The target is an SRPBCC family protein from Actinomycetota.

Target sequence: MIIGTIEIDRPPAEVFAYLEELDRHSEWQGDLISSKIVSEGPVGVGTRATDTRKVPGGPREMTYEITEHDPPRKSSWQVLDGPVRGAGSVTVEPIGDGARSRVGVEFDLKGHGLGRLIAPFARRQAAREVPKAQAKLKEILERRAEGGSGERGGVSSPP

Starting nanobody binder, numbered sequentially along its chain: DVQLVESGGGLVQAGGSLRLSCAASGFTFSKYFMYWGRQAPGKGREWVSGINPNGDRAAYASSVKGRFTISRDNAKNTLYLQMNNLKPEDTALYYCVKISIVVVDVSGYPFLNPYWGQGTQVTVSS

All structures and binding outcomes here are computed predictions, and none has been measured.

What does Phe33Ser + Arg57Lys do to the starting design? The binder's Phe33, in CDR1, rests on target Leu117, Ile118 and Phe121, while its Arg57, in CDR2, grazes Leu117. Predicted binding is reduced, so the start remains the working design. The mutant cannot be placed reliably on the target, but losing a large ring from a hydrophobic patch is a plausible cause.

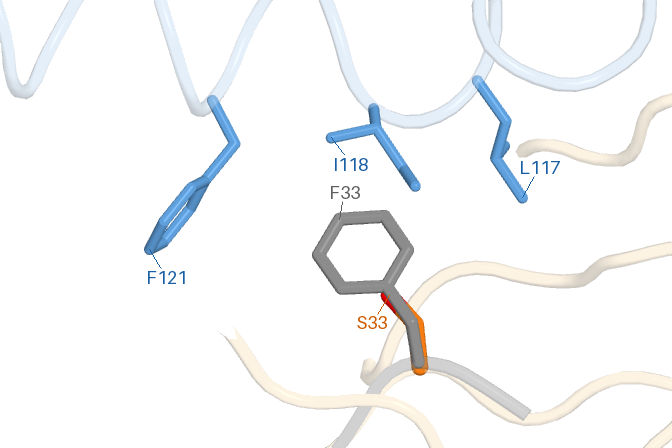
Phe33Ser, overlaid on the earlier design's pose, with the old side chain gray, the new one orange and target Leu117, Ile118 and Phe121 blue. The close-ups each come from a single predicted structure, whose polar contacts are dashed; the description keeps to bonds found in a majority of the models.

How does Tyr35Phe + Pro110Val fare? Binder Tyr35 touches target Leu114, Leu117 and Ile118 and hydrogen-bonds to the Leu114 backbone; Pro110, in CDR3, meets target Val84 and Ala122. The mutant is predicted to bind much more tightly and becomes the working design. Phe35 keeps the packing without the hydrogen bond, Val110 adds target Leu109, and binder Tyr109 gains target Asp51 and Tyr64. A better-seated CDR3 may contribute, though neither substitution is tested alone.

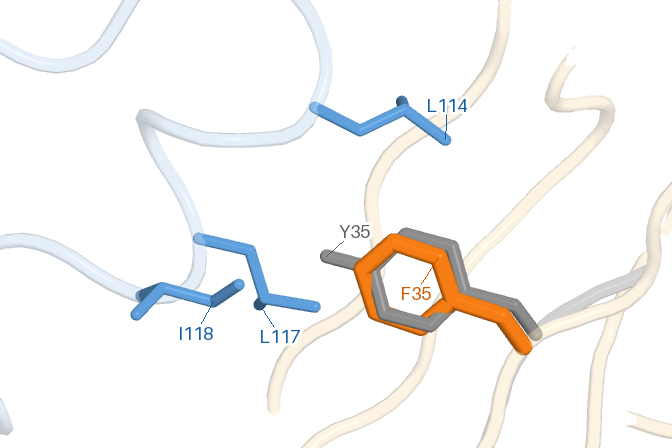
Tyr35Phe beside target Leu114, Leu117 and Ile118.

What follows from Phe35Arg + Ile101Gln? Binder Phe35 covers target Leu114, Leu117 and Ile118, and Ile101, in CDR3, touches target Ile118 and Phe121. The calculation strongly disfavors the pair. The binder shifts, with Arg35 keeping only Leu114 and Gln101 moving to target Pro56. Charged and polar groups probably suit this greasy helical surface poorly.

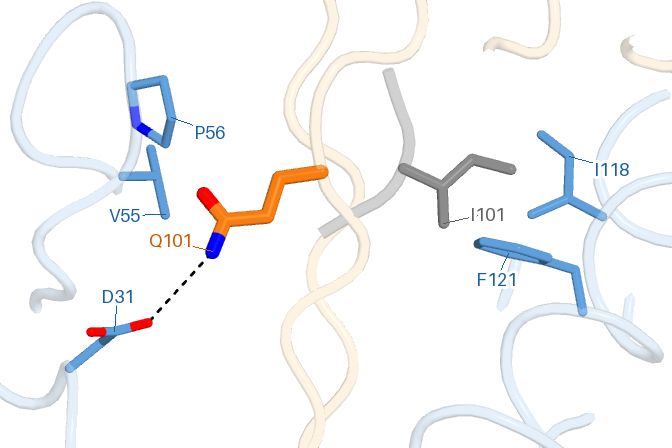
Ile101Gln with target Pro56, Ile118 and Phe121.

What about Phe33Leu + Phe111Ser? Binder Phe33 lies on target Leu117, Ile118 and Phe121, while Phe111, in CDR3, spans target Arg53, Val55, Arg60 and Met62. Predicted binding falls sharply. Leu33 keeps the same partners, but Ser111 makes only glancing contact and binder Tyr109 loses target Asp51. The missing ring at 111 is a likely cost.

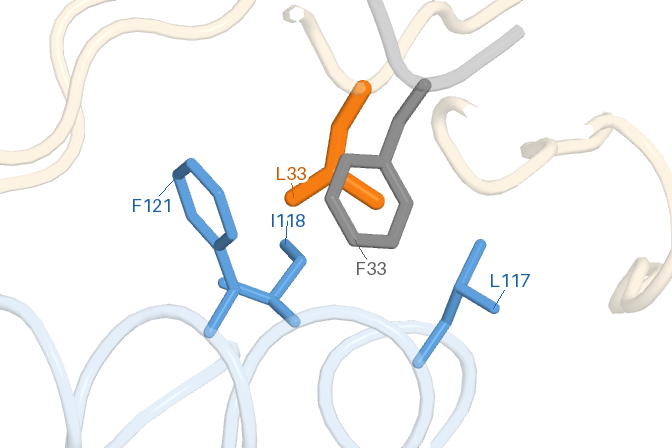
Phe33Leu against target Leu117, Ile118 and Phe121.

What comes of Ile101Tyr + Val103Tyr? Binder Ile101 touches target Ile118 and Phe121, and Val103 lies along target Ala122, Gln125 and Ala126. Predicted binding is essentially unchanged, and the working design stays. Tyr101 moves to target Pro56, and Tyr103 meets target Val55 and hydrogen-bonds to target Asp31. Binder Val102 takes over Ile118 and Phe121, so the loop seems to compensate by rearranging.

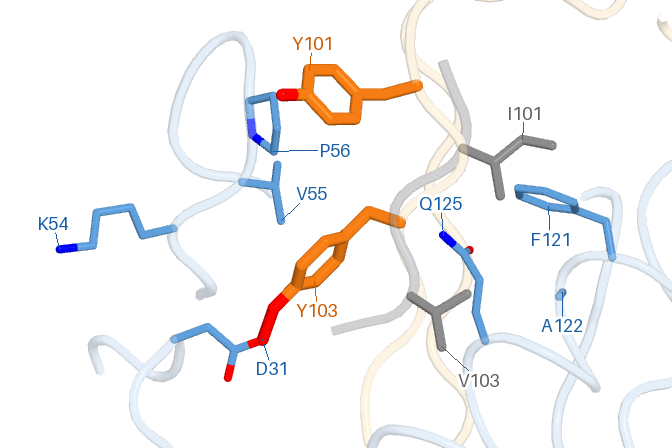
Ile101Tyr + Val103Tyr among target Asp31, Val55, Pro56 and Phe121.

How is Val104Asn + Val110Lys received? Binder Val104 contacts target Arg53, and Val110 sits among target Val84, Leu109 and Ala122. The pair is expected to hurt badly. Asn104 still touches Arg53, while Lys110 hydrogen-bonds to the Ala122 backbone but leaves Val84. That bond may not repay the cost of putting a charge in nonpolar surroundings.

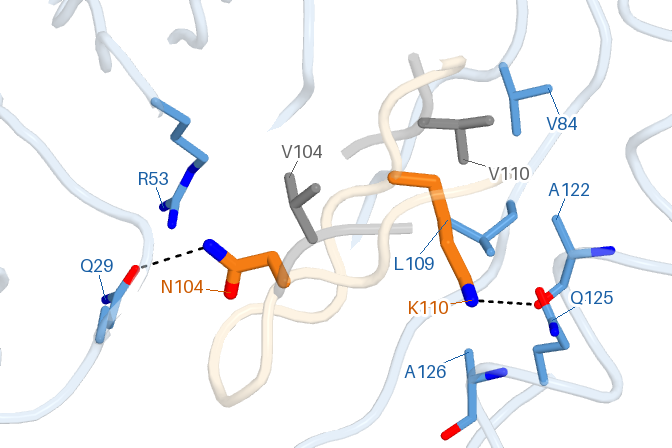
Val104Asn + Val110Lys with target Arg53, Val84, Leu109 and Ala122.

What happens with Asp105Ser + Tyr109His? In CDR3, Asp105 forms a salt bridge with target Arg53 but lies near target Asp51. Binder Tyr109 hydrogen-bonds to Asp51 and touches target Arg53, Met62, Tyr64 and Val79. Predicted binding improves, making this the working design. Ser105 stays against Arg53, and His109 hydrogen-bonds to it while touching Asp51, Met62 and Val79. Relief of repulsion between the aspartates may outweigh the lost salt bridge.

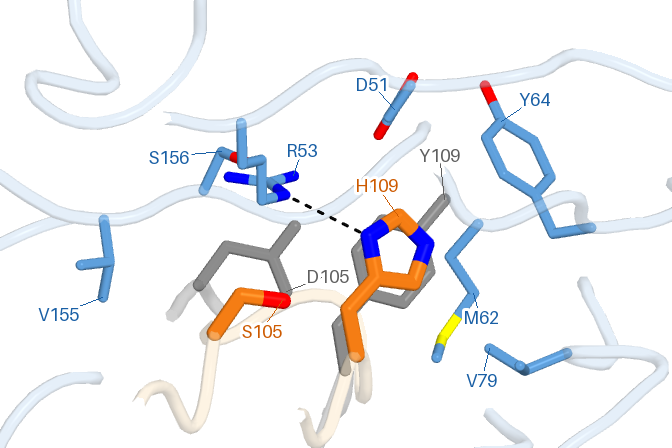
Asp105Ser + Tyr109His near target Asp51, Arg53, Met62 and Val79.

Where does Asn52Ala + Val110Ile lead? Asn52, in CDR2, only brushes target Leu117, and binder Val110 touches target Val84 and Leu109. The mutant is predicted to bind more weakly. Ala52 remains peripheral, Ile110 trades Leu109 for target Ile118 and Ala122, and binder Ser107 loses its hydrogen bonds to target Arg53 and Trp77. Extra bulk at 110 may displace the loop.

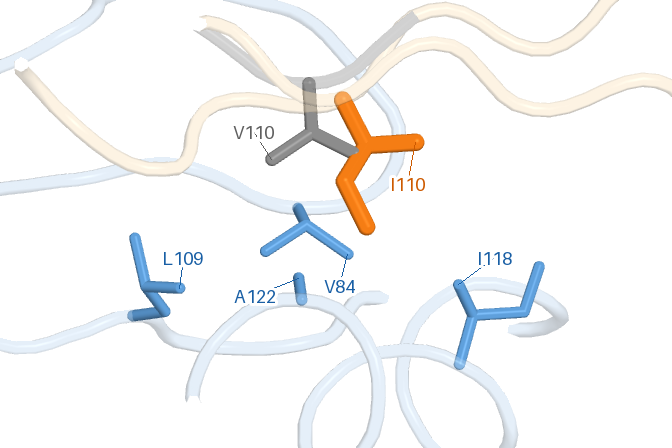
Val110Ile among target Val84, Leu109, Ile118 and Ala122.

How does Phe35Tyr + Ala59Ile compare? Binder Phe35 rests on target Leu114, Leu117 and Ile118, while Ala59, in CDR2, just reaches the first two. The calculation has no clear preference, so the working design stays. Tyr35 touches only Leu114, while Ile59 settles against Leu114 and Leu117. Added packing at 59 may offset what is lost at 35.

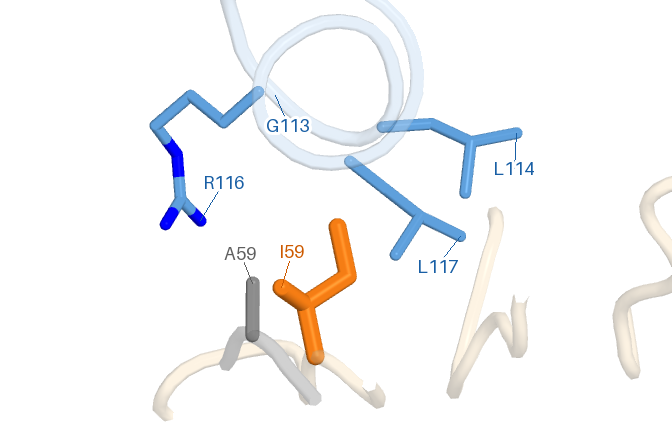
Ala59Ile beside target Leu114 and Leu117.

What is the effect of Gly108Met + Val110Phe? Binder Gly108 hydrogen-bonds backbone to backbone with target Gly86, and Val110 meets target Val84 and Leu109. Predicted binding is greatly reduced. Met108 reaches target Trp77 and Phe107 but lacks the backbone bond, and Phe110 moves to target Ala122 and Gln125. The larger side chains probably keep the loop from lying close against the target's strands.

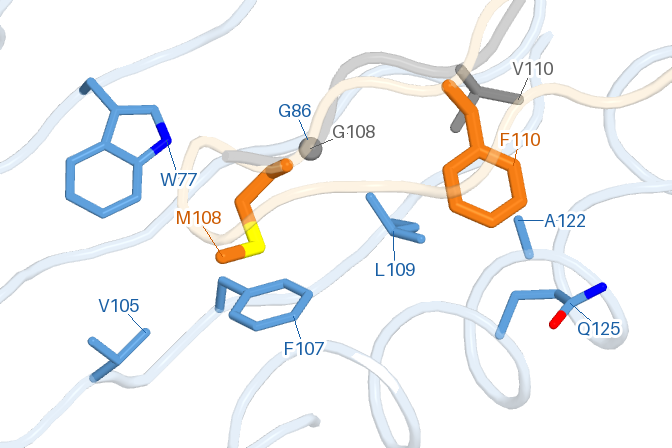
Gly108Met + Val110Phe with target Trp77, Gly86, Phe107, Ala122 and Gln125.

What does Val104Asn + Leu112Phe do? Binder Val104 now lies against target Ala122, Gln125 and Ala126. Leu112, in CDR3, touches target Pro83 and Ile118, and its backbone hydrogen-bonds to target Arg60. This mutant is predicted to bind far more weakly. Asn104 turns to target Arg53, and Phe112 keeps leucine's contacts and adds target Val84. However, binder Ser107 and His109 lose their hydrogen bonds to Arg53, and Gly108 loses its bond to target Gly86, suggesting that the pair unseats the loop between them.

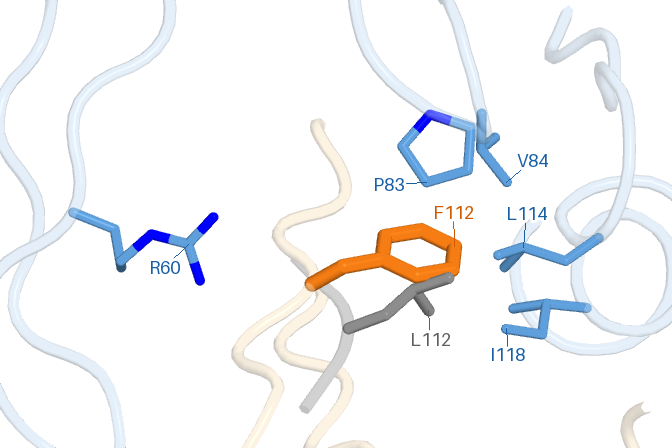
Leu112Phe near target Arg60, Pro83, Val84 and Ile118.

How does Ser107Asn + His109Tyr fare? Binder Ser107 hydrogen-bonds to target Arg53 and, through its backbone, to target Trp77. Binder His109 also bonds to Arg53 and touches target Asp51, Met62 and Val79. Predicted binding stays about level, and neither substitution is kept. Asn107 preserves both of serine's bonds, while Tyr109 gives up its hydrogen bond for packing against Arg53 and target Tyr64. The exchange appears roughly even.

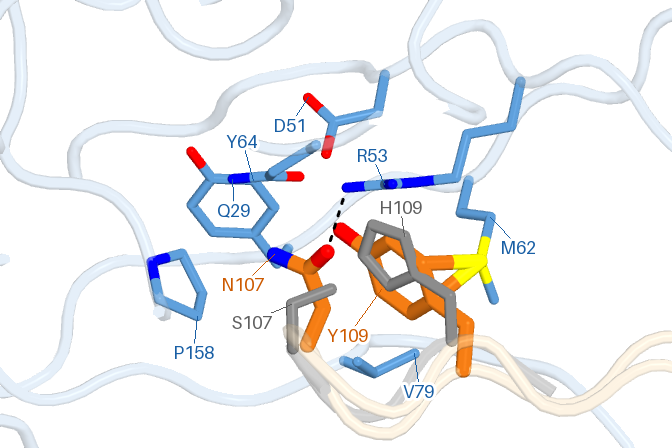
Ser107Asn + His109Tyr among target Asp51, Arg53, Met62, Tyr64 and Val79.

What happens when Phe35Tyr + Val110Pro restores two starting residues? Binder Phe35 covers target Leu114, Leu117 and Ile118, and Val110 touches target Val84 and Leu109. The reversal is strongly disfavored by the calculation. Both positions keep their partners and Tyr35 regains its bond to the Leu114 backbone, but binder Ser107 and Gly108 lose their hydrogen bonds to the target. Proline at 110 may constrain the loop to a less suitable shape.

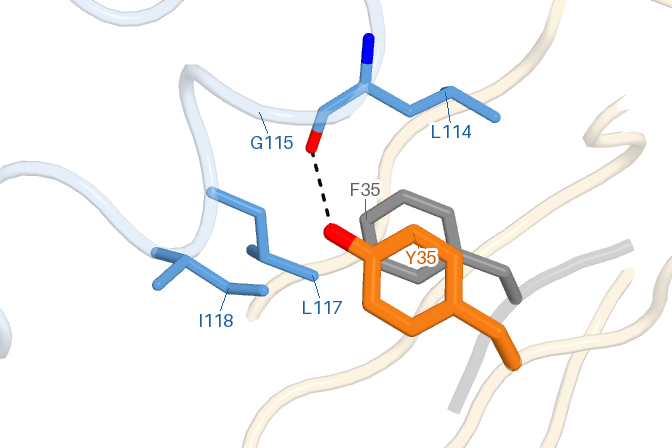
Phe35Tyr against target Leu114, Leu117 and Ile118.

What about Phe35His + Leu112Phe? Binder Phe35 lies on target Leu114, Leu117 and Ile118, and Leu112 on target Pro83 and Ile118. Predicted binding drops steeply. His35 retains only Leu114, which Phe112 now also reaches. A polar ring may cover the patch poorly, or Phe112 may crowd it; both mutants carrying Phe112 fare badly, though neither isolates it.

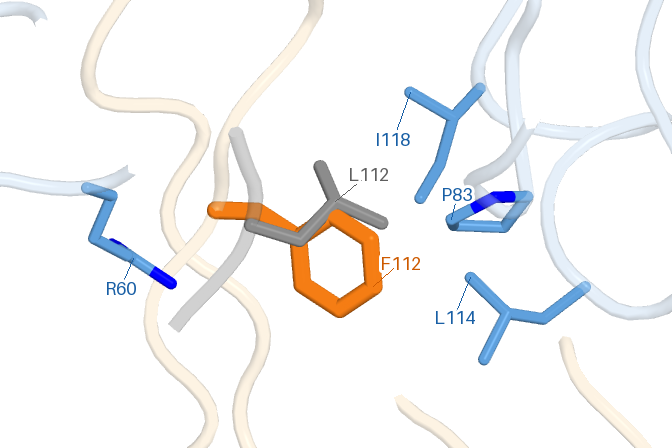
Leu112Phe with target Arg60, Pro83, Leu114 and Ile118.

Where does Phe33Leu + Ile101Val lead? Binder Phe33 and Ile101 share target Ile118 and Phe121, with Phe33 also touching target Leu117. The pair is expected to hurt. Leu33 keeps its partners, but Val101 moves to target Ala122, and binder Leu112 loses target Pro83. The smaller side chains probably cover the helix less fully.

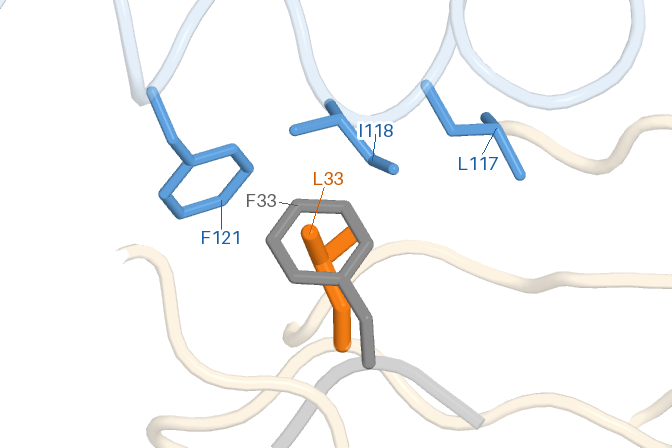
Phe33Leu beside target Leu117, Ile118 and Phe121.

How is Phe35Tyr + His109Tyr received? Binder Phe35 contacts target Leu114, Leu117 and Ile118, while His109 hydrogen-bonds to target Arg53 and touches target Asp51, Met62 and Val79. Predicted binding is reduced. Both tyrosines keep the packing; Tyr35 bonds to the Leu114 backbone, and Tyr109 swaps the Arg53 bond for bonds to Asp51 and the Met62 backbone. These contacts do not explain the decline.

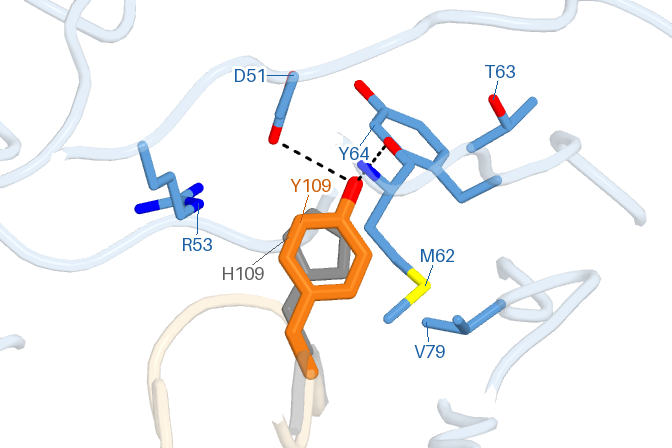
His109Tyr among target Asp51, Arg53, Met62 and Val79.

What follows from Lys31Asp + Ser107Pro? Lys31, in CDR1, has no consistent partner on the target. Binder Ser107 hydrogen-bonds to target Arg53 and Trp77 and touches target Pro158. The calculation strongly favors this mutant, which becomes the working design. Asp31 likewise makes no lasting contact. Pro107 loses the Arg53 bond but keeps the backbone bond to Trp77 and nestles among target Met62, Tyr64, Trp77 and Val79, while the backbone of binder Val106 picks up Arg53. Proline probably fills this hydrophobic site and stiffens the loop, although the charge change at 31 could also contribute.

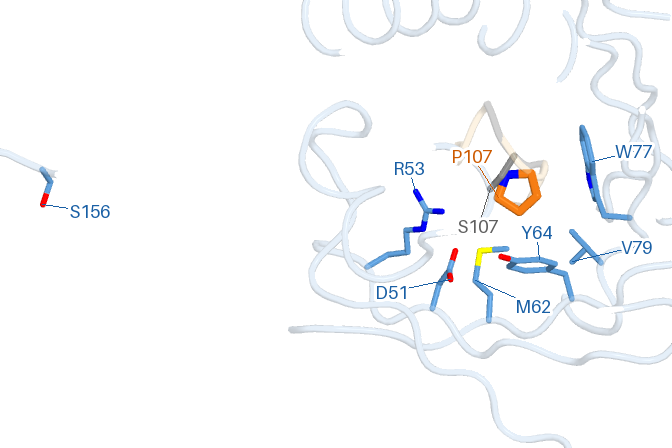
Ser107Pro with target Arg53, Met62, Tyr64, Trp77 and Val79.

The best design overall carries Lys31Asp + Tyr35Phe + Asp105Ser + Ser107Pro + Tyr109His + Pro110Val and is predicted to bind much more tightly than the start, with a confidently modelled interface.

Final binder sequence: DVQLVESGGGLVQAGGSLRLSCAASGFTFSDYFMFWGRQAPGKGREWVSGINPNGDRAAYASSVKGRFTISRDNAKNTLYLQMNNLKPEDTALYYCVKISIVVVSVPGHVFLNPYWGQGTQVTVSS

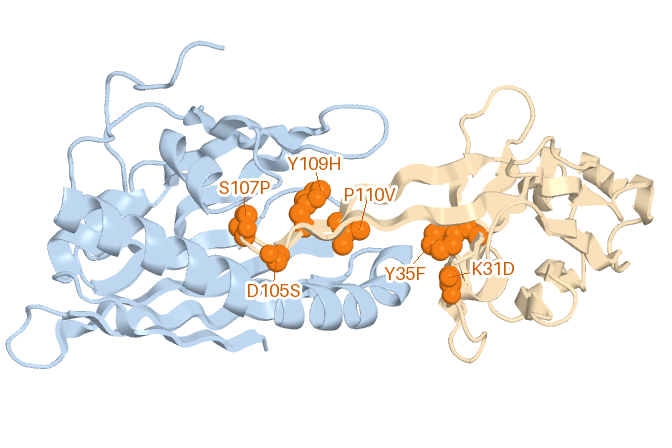
The whole final complex, with the target pale blue, the binder pale orange and the side chains that differ from the start as orange spheres.

Against this target, the predictions favor hydrophobic cover for the helical patch of Leu114, Leu117, Ile118 and Phe121, supplied by binder Phe33, Phe35, Trp47 and Ile101. They also favor a CDR3 lying close against the target's strands: proline at 107 beside target Tyr64 and Trp77, glycine at 108 pairing with target Gly86, and compact valine at 110 against target Val84. In the binder, position 109 takes a ring capable of hydrogen bonding, 105 suits neutral serine, Phe111 spreads across target Arg53, Arg60 and Met62, and Leu112 fits against target Pro83 and Ile118.

Because the substitutions come in pairs, these preferences are inferences. The predictions disfavor mutants with smaller residues at binder 33 or 111, arginine or histidine at 35, asparagine at 104, proline or lysine at 110, or added bulk at 108, 110 or 112. They tend to favor snug nonpolar packing and intact CDR3 backbone hydrogen bonds over extra side-chain hydrogen bonds.